The target is a bacterial methylated-DNA-[protein]-cysteine S-methyltransferase DNA binding domain-containing protein.

Target sequence: MLKAGTANANYQRIWATVKAIPRGKVASYGQIADLAGLPGKARLVGRALGFAPKDLAVPWQRVINSQGKISFPPGSEYFEKQKGLLQSEEVVVLNGRIKLKQFQWQPDLTELLFTLQY

Starting nanobody, numbered sequentially along its chain: EVQLVESGGGLVQPGRSLTLSCAASGFTVSNQPVGWYRQAPGKQRELVALIDGEKIKRADSVKGRFTISRDNAKNSIYLQMNSLRPEDTALYYCAKLDFLRRRRATFVHIYWGQGTQVTVSS

Predicted structure:
Amino acid sequence: MLKAGTANANYQRIWATVKAIPRGKVASYGQIADLAGLPGKARLVGRALGFAPKDLAVPWQRVINSQGKISFPPGSEYFEKQKGLLQSEEVVVLNGRIKLKQFQWQPDLTELLFTLQY
Amino acid sequence: EVQLVESGGGLVQPGRSLTLSCAASGFTVSNQPVGWYRQAPGKQRELVALIDGEKIKRADSVKGRFTISRDNAKNSIYLQMNSLRPEDTALYYCAKLDFLRRRRATFVHIYWGQGTQVTVSS
Repeated sequence: MLKAGTANANYQRIWATVKAIPRGKVASYGQIADLAGLPGKARLVGRALGFAPKDLAVPWQRVINSQGKISFPPGSEYFEKQKGLLQSEEVVVLNGRIKLKQFQWQPDLTELLFTLQY
Repeated sequence: EVQLVESGGGLVQPGRSLTLSCAASGFTVSNQPVGWYRQAPGKQRELVALIDGEKIKRADSVKGRFTISRDNAKNSIYLQMNSLRPEDTALYYCAKLDFLRRRRATFVHIYWGQGTQVTVSS
């Protein structure tokens, strides 16, 4: 009798977009919102990641803010978890920052369109 | 301004063929990424086939069965659907895709037609 976390269409698009980020690359919340067809909805991306089903294995660690920073407070449980996961993907994290020139995802938009649903 | 008018849908038996047409106005079909989406009952719209310049791409589920083409003189695009299956039942939309680049982000704006219904049933 338990139907928790049923996602709406916007959440499903966000999760599919985040799943498309390659290992070793990162994207900003705003970039994910734009690619998911939800321009201006960066906060919705953050919320959707909090509701991601565990069995979907959404790579939430690959999403950072537009300044190239991990959004959690330094030293917090999720900051260290995200940092560790990114480092395991060979992403360089220095003082909570990632060099976007080196690590920001630049998708093939045509191929991404066949992954997304609207 | 931008208009996309689909036609050619209908009820067909499995294994049969249909050709969908889309008359475009307000832009030139050869200059923009254009294609076909479909929306099955209870599902979100999915991209079926796309022409972008000289590149043609199709969803894996329709490769070998569907062919997209365009007629630049008529400013139209077509979807030839062969070997139709019940799972191809959907509302089919002609679409124009604008890839809009902003400072740090790129997004897609999609112009839709009204759609044409394809029903594959015995």

All structures and binding effects described here are computed predictions, not measurements.

We begin with K57->V in the binder's CDR2 and T106->W in its CDR3, a pair that is expected to reduce affinity. In the starting design, K57 lies against target T110 and F114 and forms a salt bridge with target E111, while binder T106 touches target L109. The variant cannot be placed reliably on the target, so its contacts offer no explanation. The starting design remains our baseline.

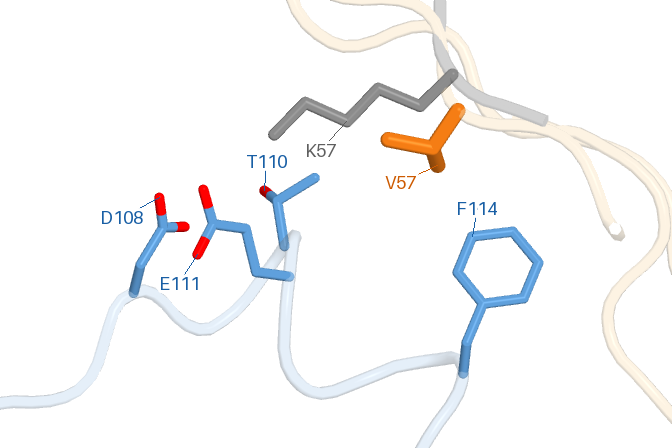
K57->V beside target T110, E111 and F114, with the old side chain gray, the new one orange and target residues blue. The close-ups each come from a single predicted structure, whose polar contacts are dashed; the text goes by what most predictions agree on, which may be fewer bonds.

Next come R104->S and F107->A, both in CDR3. Predicted affinity increases greatly, and this becomes the baseline. R104 hydrogen-bonds to the backbone of target S66, whereas serine bonds to target D34 and the G30 backbone and rests against Q31. Alanine at 107 keeps the contact with target D34 and adds P39. Binder R102 and A105 also gain contacts around target D34 and L35, suggesting that the smaller pair lets the loop settle against this helix.

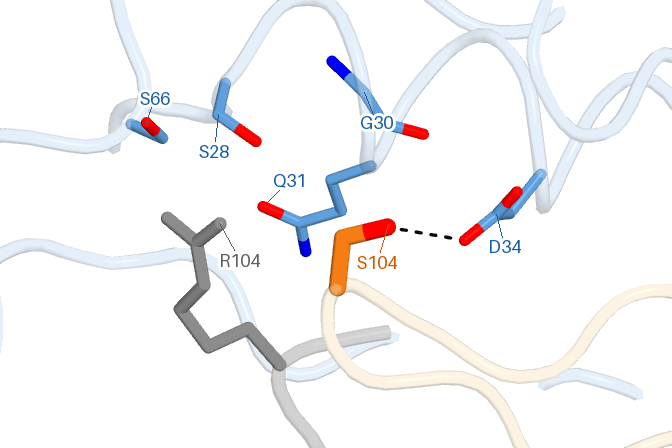
R104->S with target G30, Q31, D34 and S66.

Combining K57->M with R102->S is predicted to be severely damaging. In the baseline, binder K57 forms a salt bridge with target E111, and binder R102 forms one with target D34. Neutral replacements cannot preserve these, but with no dependable model of the complex, we cannot say whether either loss is responsible.

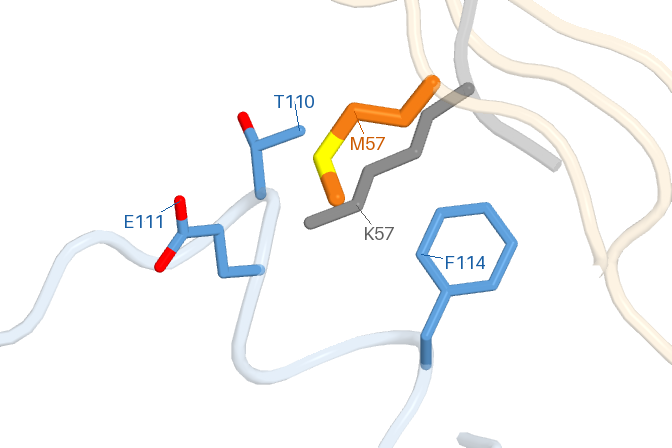
K57->M with target T110, E111 and F114.

With R58->Y in CDR2 and T106->V, predicted affinity decreases sharply. Position 58 only grazes target F114 with either side chain, and valine meets target L109 as threonine does. The losses appear elsewhere: binder Q44, R102 and S104 lose their packing against target A9, D34 and Q31, respectively. The harm may therefore be indirect.

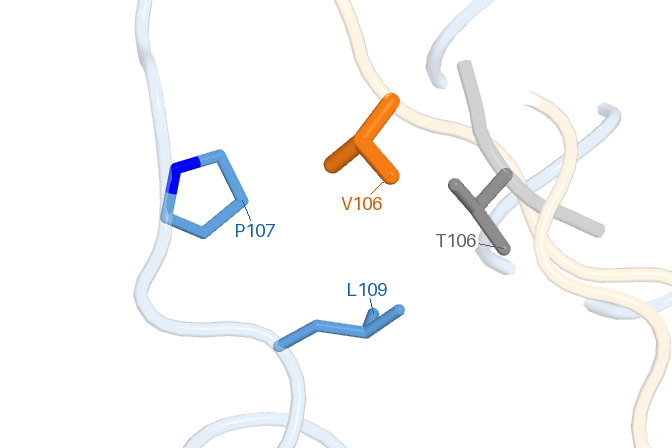
T106->V near target P107 and L109.

The single CDR3 substitution V108->I is predicted to be tolerated, with no clear gain, so the baseline keeps valine. Valine touches target L109 and L113, while isoleucine touches only L113. Both are branched and hydrophobic, and in this setting the extra carbon finds no new partner.

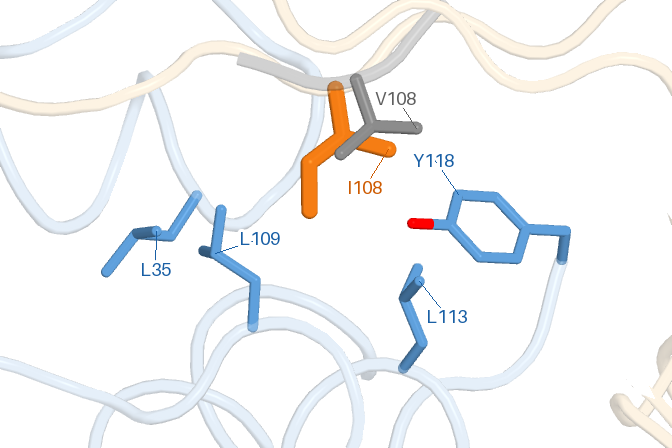
V108->I among target L35, L109, L113 and Y118.

Now take K57->T with A105->G. This variant is expected to enhance affinity, and both substitutions carry forward. Threonine stays against target T110 and F114 without the salt bridge to E111, so that bridge appears dispensable here. Glycine, in CDR3, gives up alanine's packing against target Q31 and L35 but retains the backbone hydrogen bond to D34. No new contact accounts for the improvement.

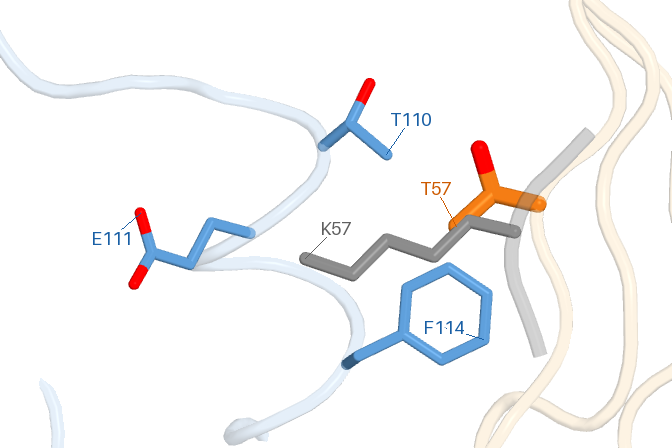
K57->T beside target T110, E111 and F114.

The CDR3 pair L97->F and V108->K is predicted to be highly damaging. Both original residues rest against target L113, and the variant yields no trustworthy bound structure. A bulky ring might crowd this hydrophobic spot, and a lysine's charge would be costly to bury there, but we cannot separate these possibilities.

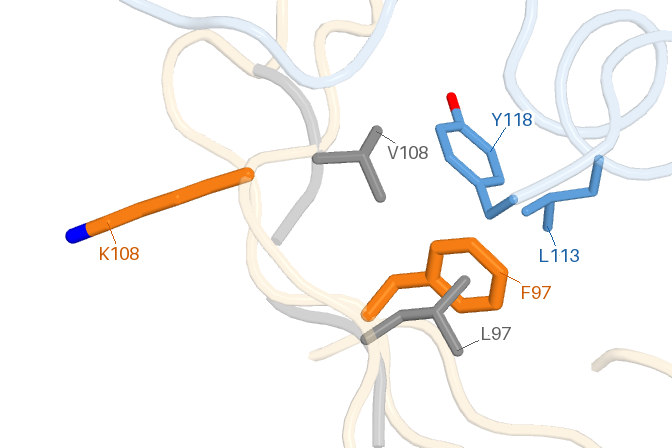
V108->K and L97->F with target L113 and Y118.

For L50->D in CDR2 together with T106->A, predicted affinity decreases steeply. In the baseline, binder L50 lies against target F114 and binder T106 against target L109. The variant's placement is uncertain, though a carboxylate would plausibly be a poor partner for the phenylalanine, and alanine offers the leucine less surface.

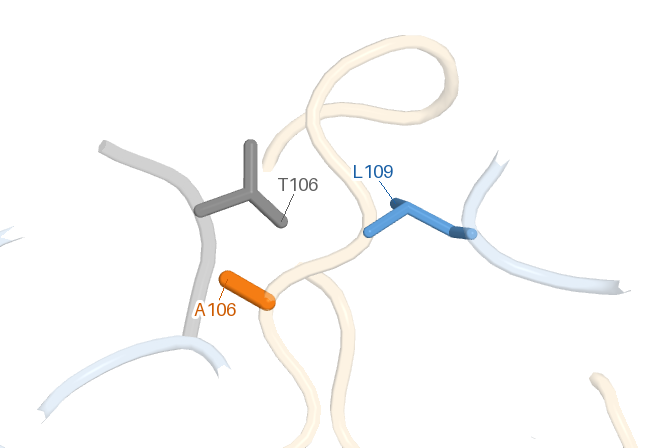
T106->A near target L109, with the variant superimposed on the baseline's pose.

Pairing L97->N with T106->L is expected to reduce affinity. The new side chains still reach target L113 and L109, respectively, although asparagine sets a polar amide against a leucine. Farther away, binder G105 loses its hydrogen bond to target D34, and binder S104 and Q44 lose contact with target G30 and Y118. This suggests a disturbed fit beyond the substituted sites.

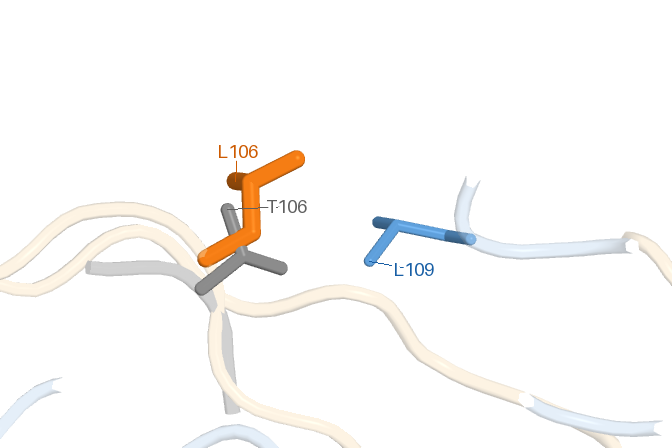
T106->L next to target L109.

We return to V108->I, now on the baseline containing T57 and G105. Here it is predicted to be advantageous, and it is kept. Isoleucine preserves valine's contact with target L113, reaches L35 and forms a main-chain hydrogen bond with D34, while binder T106 leaves target L109. Position 108 now links two target helices. The earlier neutral result suggests that this benefit depends on the surrounding sequence.

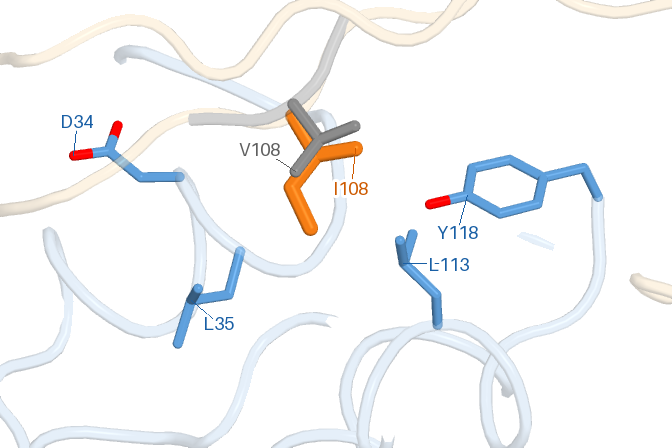
V108->I among target D34, L35, L113 and Y118.

When R102->T is combined with A107->S, predicted affinity decreases greatly. Threonine hydrogen-bonds to target D34, but arginine's salt bridge there and its contact with target P39 are gone. Serine touches target D34 as alanine does. Binder framework residues Y37, Q44 and R45 also lose interactions with target Y118, so the cost may extend beyond the missing charge.

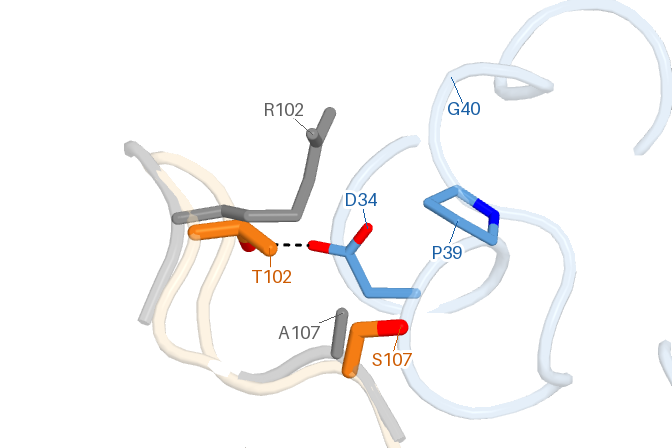
R102->T and A107->S with target D34, P39 and G40.

The variant carrying L50->T and S104->L is predicted to be strongly damaging. Threonine gives up leucine's contact with target F114 and merely brushes T110. Leucine at 104 cannot supply serine's hydrogen bond to target D34 and lies against target S66 instead. Framework contacts with target Y118 also fall away, and a new salt bridge from binder K55 to target D108 evidently fails to compensate.

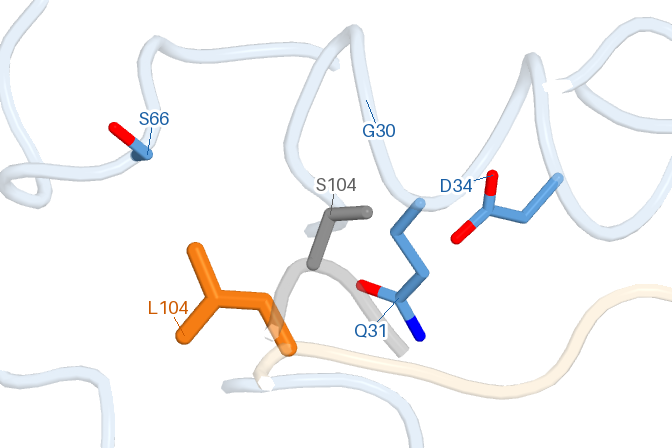
S104->L with target G30, Q31, D34 and S66.

Consider R102->H with I110->S, both in CDR3. Together they are expected to reduce affinity substantially. Histidine touches target D34 without arginine's salt bridge, and serine trades isoleucine's packing against target Y118 for a hydrogen bond to its backbone. Binder Y37, Q44 and R45 lose interactions with that tyrosine too. Some contacts form elsewhere, but they seem a poor exchange.

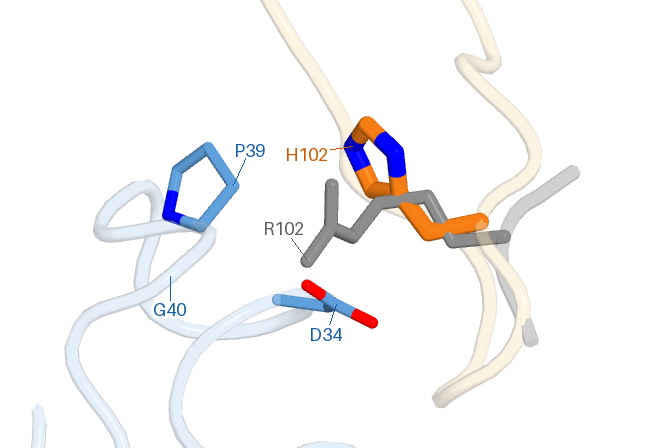
R102->H near target D34, P39 and G40.

With P33->Y in CDR1 and L97->I, predicted affinity increases, giving us a new baseline. Proline has no consistent contact with the target, and tyrosine only skims target T110. Isoleucine keeps leucine's contact with target L113, while binder L50 gains one with target T110. A closer fit along this helix is plausible, though neither substitution can be credited alone.

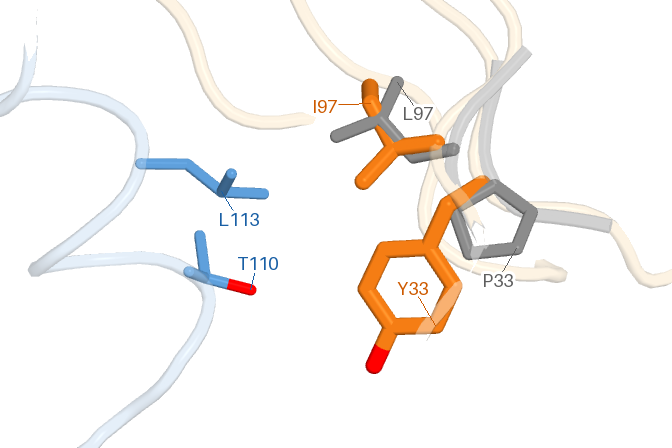
L97->I and P33->Y with target T110 and L113.

A59->W in CDR2 and F99->L in CDR3 leave predicted affinity essentially unchanged, and the baseline stands. Tryptophan loses alanine's contact with target F114, as does binder T57. Where F99 rests on target L109 and L113, leucine only grazes L109. Binder Y33 now reaches target L113, which may compensate in part, but the contacts do not fully explain this tolerance.

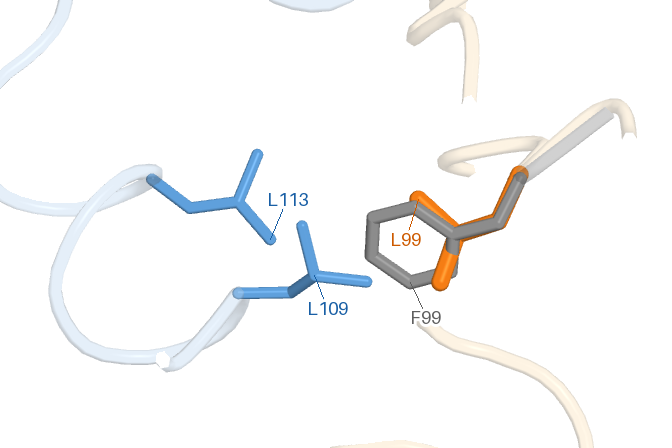
F99->L beside target L109 and L113.

On its own, F99->R is predicted to be damaging. Arginine retains contact with target L109 but not L113. Binder Y33 again reaches that leucine, yet binder I108 leaves it, and binder Y37 leaves target Y118. Since leucine at 99 is tolerated in the preceding pair, the likelier problem is a charge beside a hydrophobic patch, rather than the missing ring.

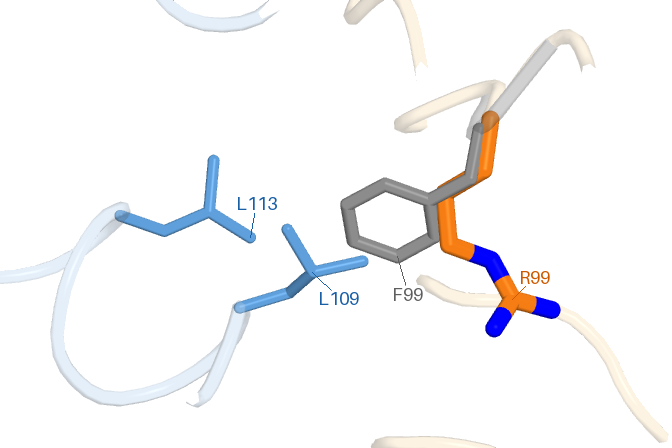
F99->R beside target L109 and L113.

Another single substitution, I108->A, is expected to reduce affinity. Alanine loses the packing against target L35 and L113 and the main-chain hydrogen bond with D34, leaving only glancing contact with target D34 and G37. Binder T106 regains target L109. Position 108 appears to need enough hydrophobic bulk to span the gap between the helices.

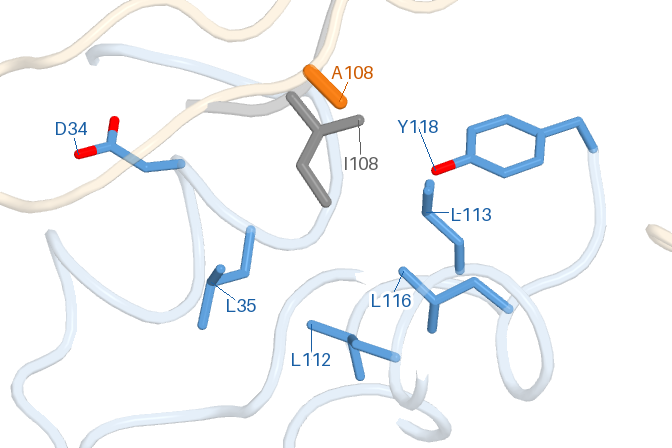
I108->A among target D34, L35, L113 and Y118.

For T57->L with I110->N, predicted affinity decreases markedly. Leucine keeps threonine's contact with target F114 but not with T110, which binder Y33 now meets. Asparagine scarcely reaches target Y118, where isoleucine packs, and binder R45 loses a hydrogen bond to that tyrosine's backbone. Both polar replacements at binder position 110 thus fare badly, although each comes with a second substitution.

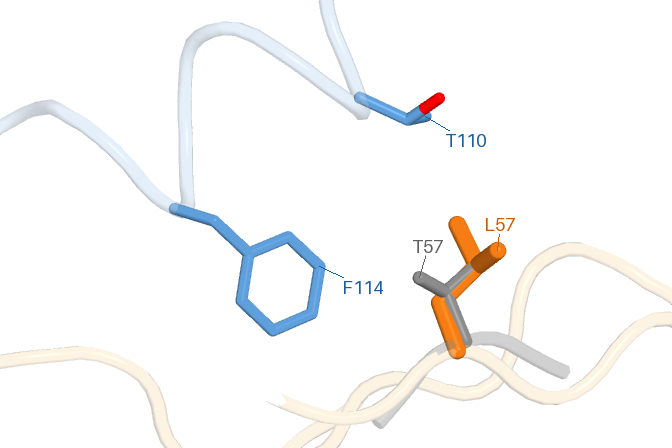
T57->L with target T110 and F114.

The combination of L50->V and S104->G is predicted to be damaging. The shorter valine holds target F114 but loses T110. Glycine lacks serine's hydroxyl for target D34, and its backbone bonds to target Q104 instead. Binder G105 also loses its bond to target D34. Added contacts from binder Y33 and R102 apparently do not cover these losses, and the baseline is unchanged.

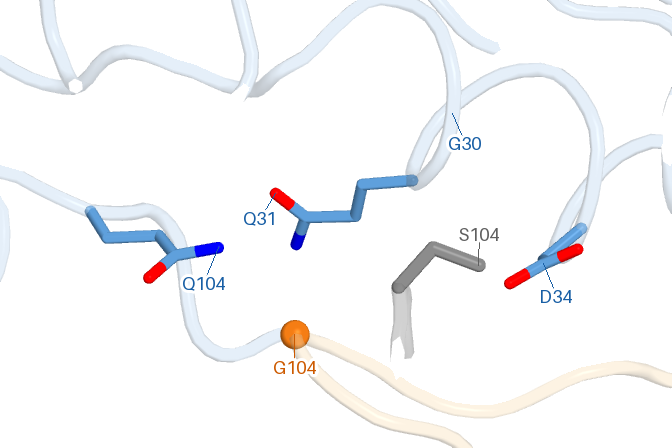
S104->G with target G30, Q31, D34 and Q104.

The best design overall carries P33->Y, K57->T, L97->I, R104->S, A105->G, F107->A and V108->I. Its predicted affinity is far higher than that of the starting nanobody, and its interface is modelled with confidence.

Final sequence: EVQLVESGGGLVQPGRSLTLSCAASGFTVSNQYVGWYRQAPGKQRELVALIDGEKITRADSVKGRFTISRDNAKNSIYLQMNSLRPEDTALYYCAKIDFLRRRSGTAIHIYWGQGTQVTVSS

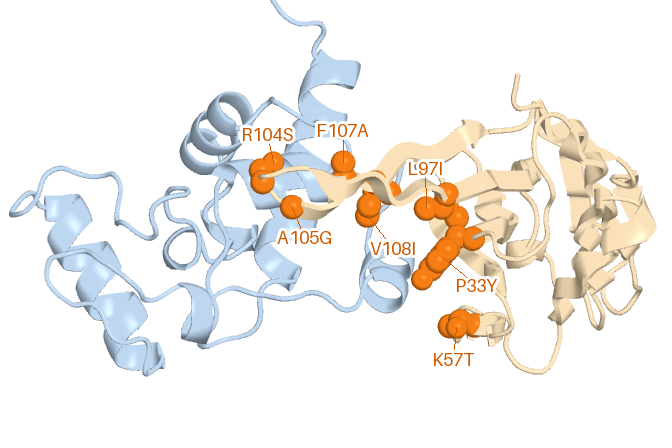
The whole final complex, with the target pale blue, the binder pale orange and side chains that differ from the start as orange spheres.

So what does this target want from a binder? Around target D34, the predictions favor a CDR3 that offers a salt bridge from R102, a hydroxyl from S104 and backbone hydrogen bonds from G105 and I108, with small residues at 104, 105 and 107.

Along target L109, L113 and F114, they favor hydrophobic cover from binder L47, L50, I97 and F99, with T57 and A59 alongside. Isoleucine at binder position 108 joins this patch to target L35 when the surrounding sequence allows. At target Y118, they favor the hydrophobic binder I110, supported by framework residues Y37, Q44, R45 and W112.

The predictions argue against charged or polar side chains at binder positions 50, 97, 99, 108 and 110, against shrinking 108 to alanine, and against replacing R102 or S104. Only positions 99 and 108 are tested in isolation, so the other preferences are inferred from pairs. In general, the favored designs hold the target's D34 region, its hydrophobic helix and its Y118 all at once.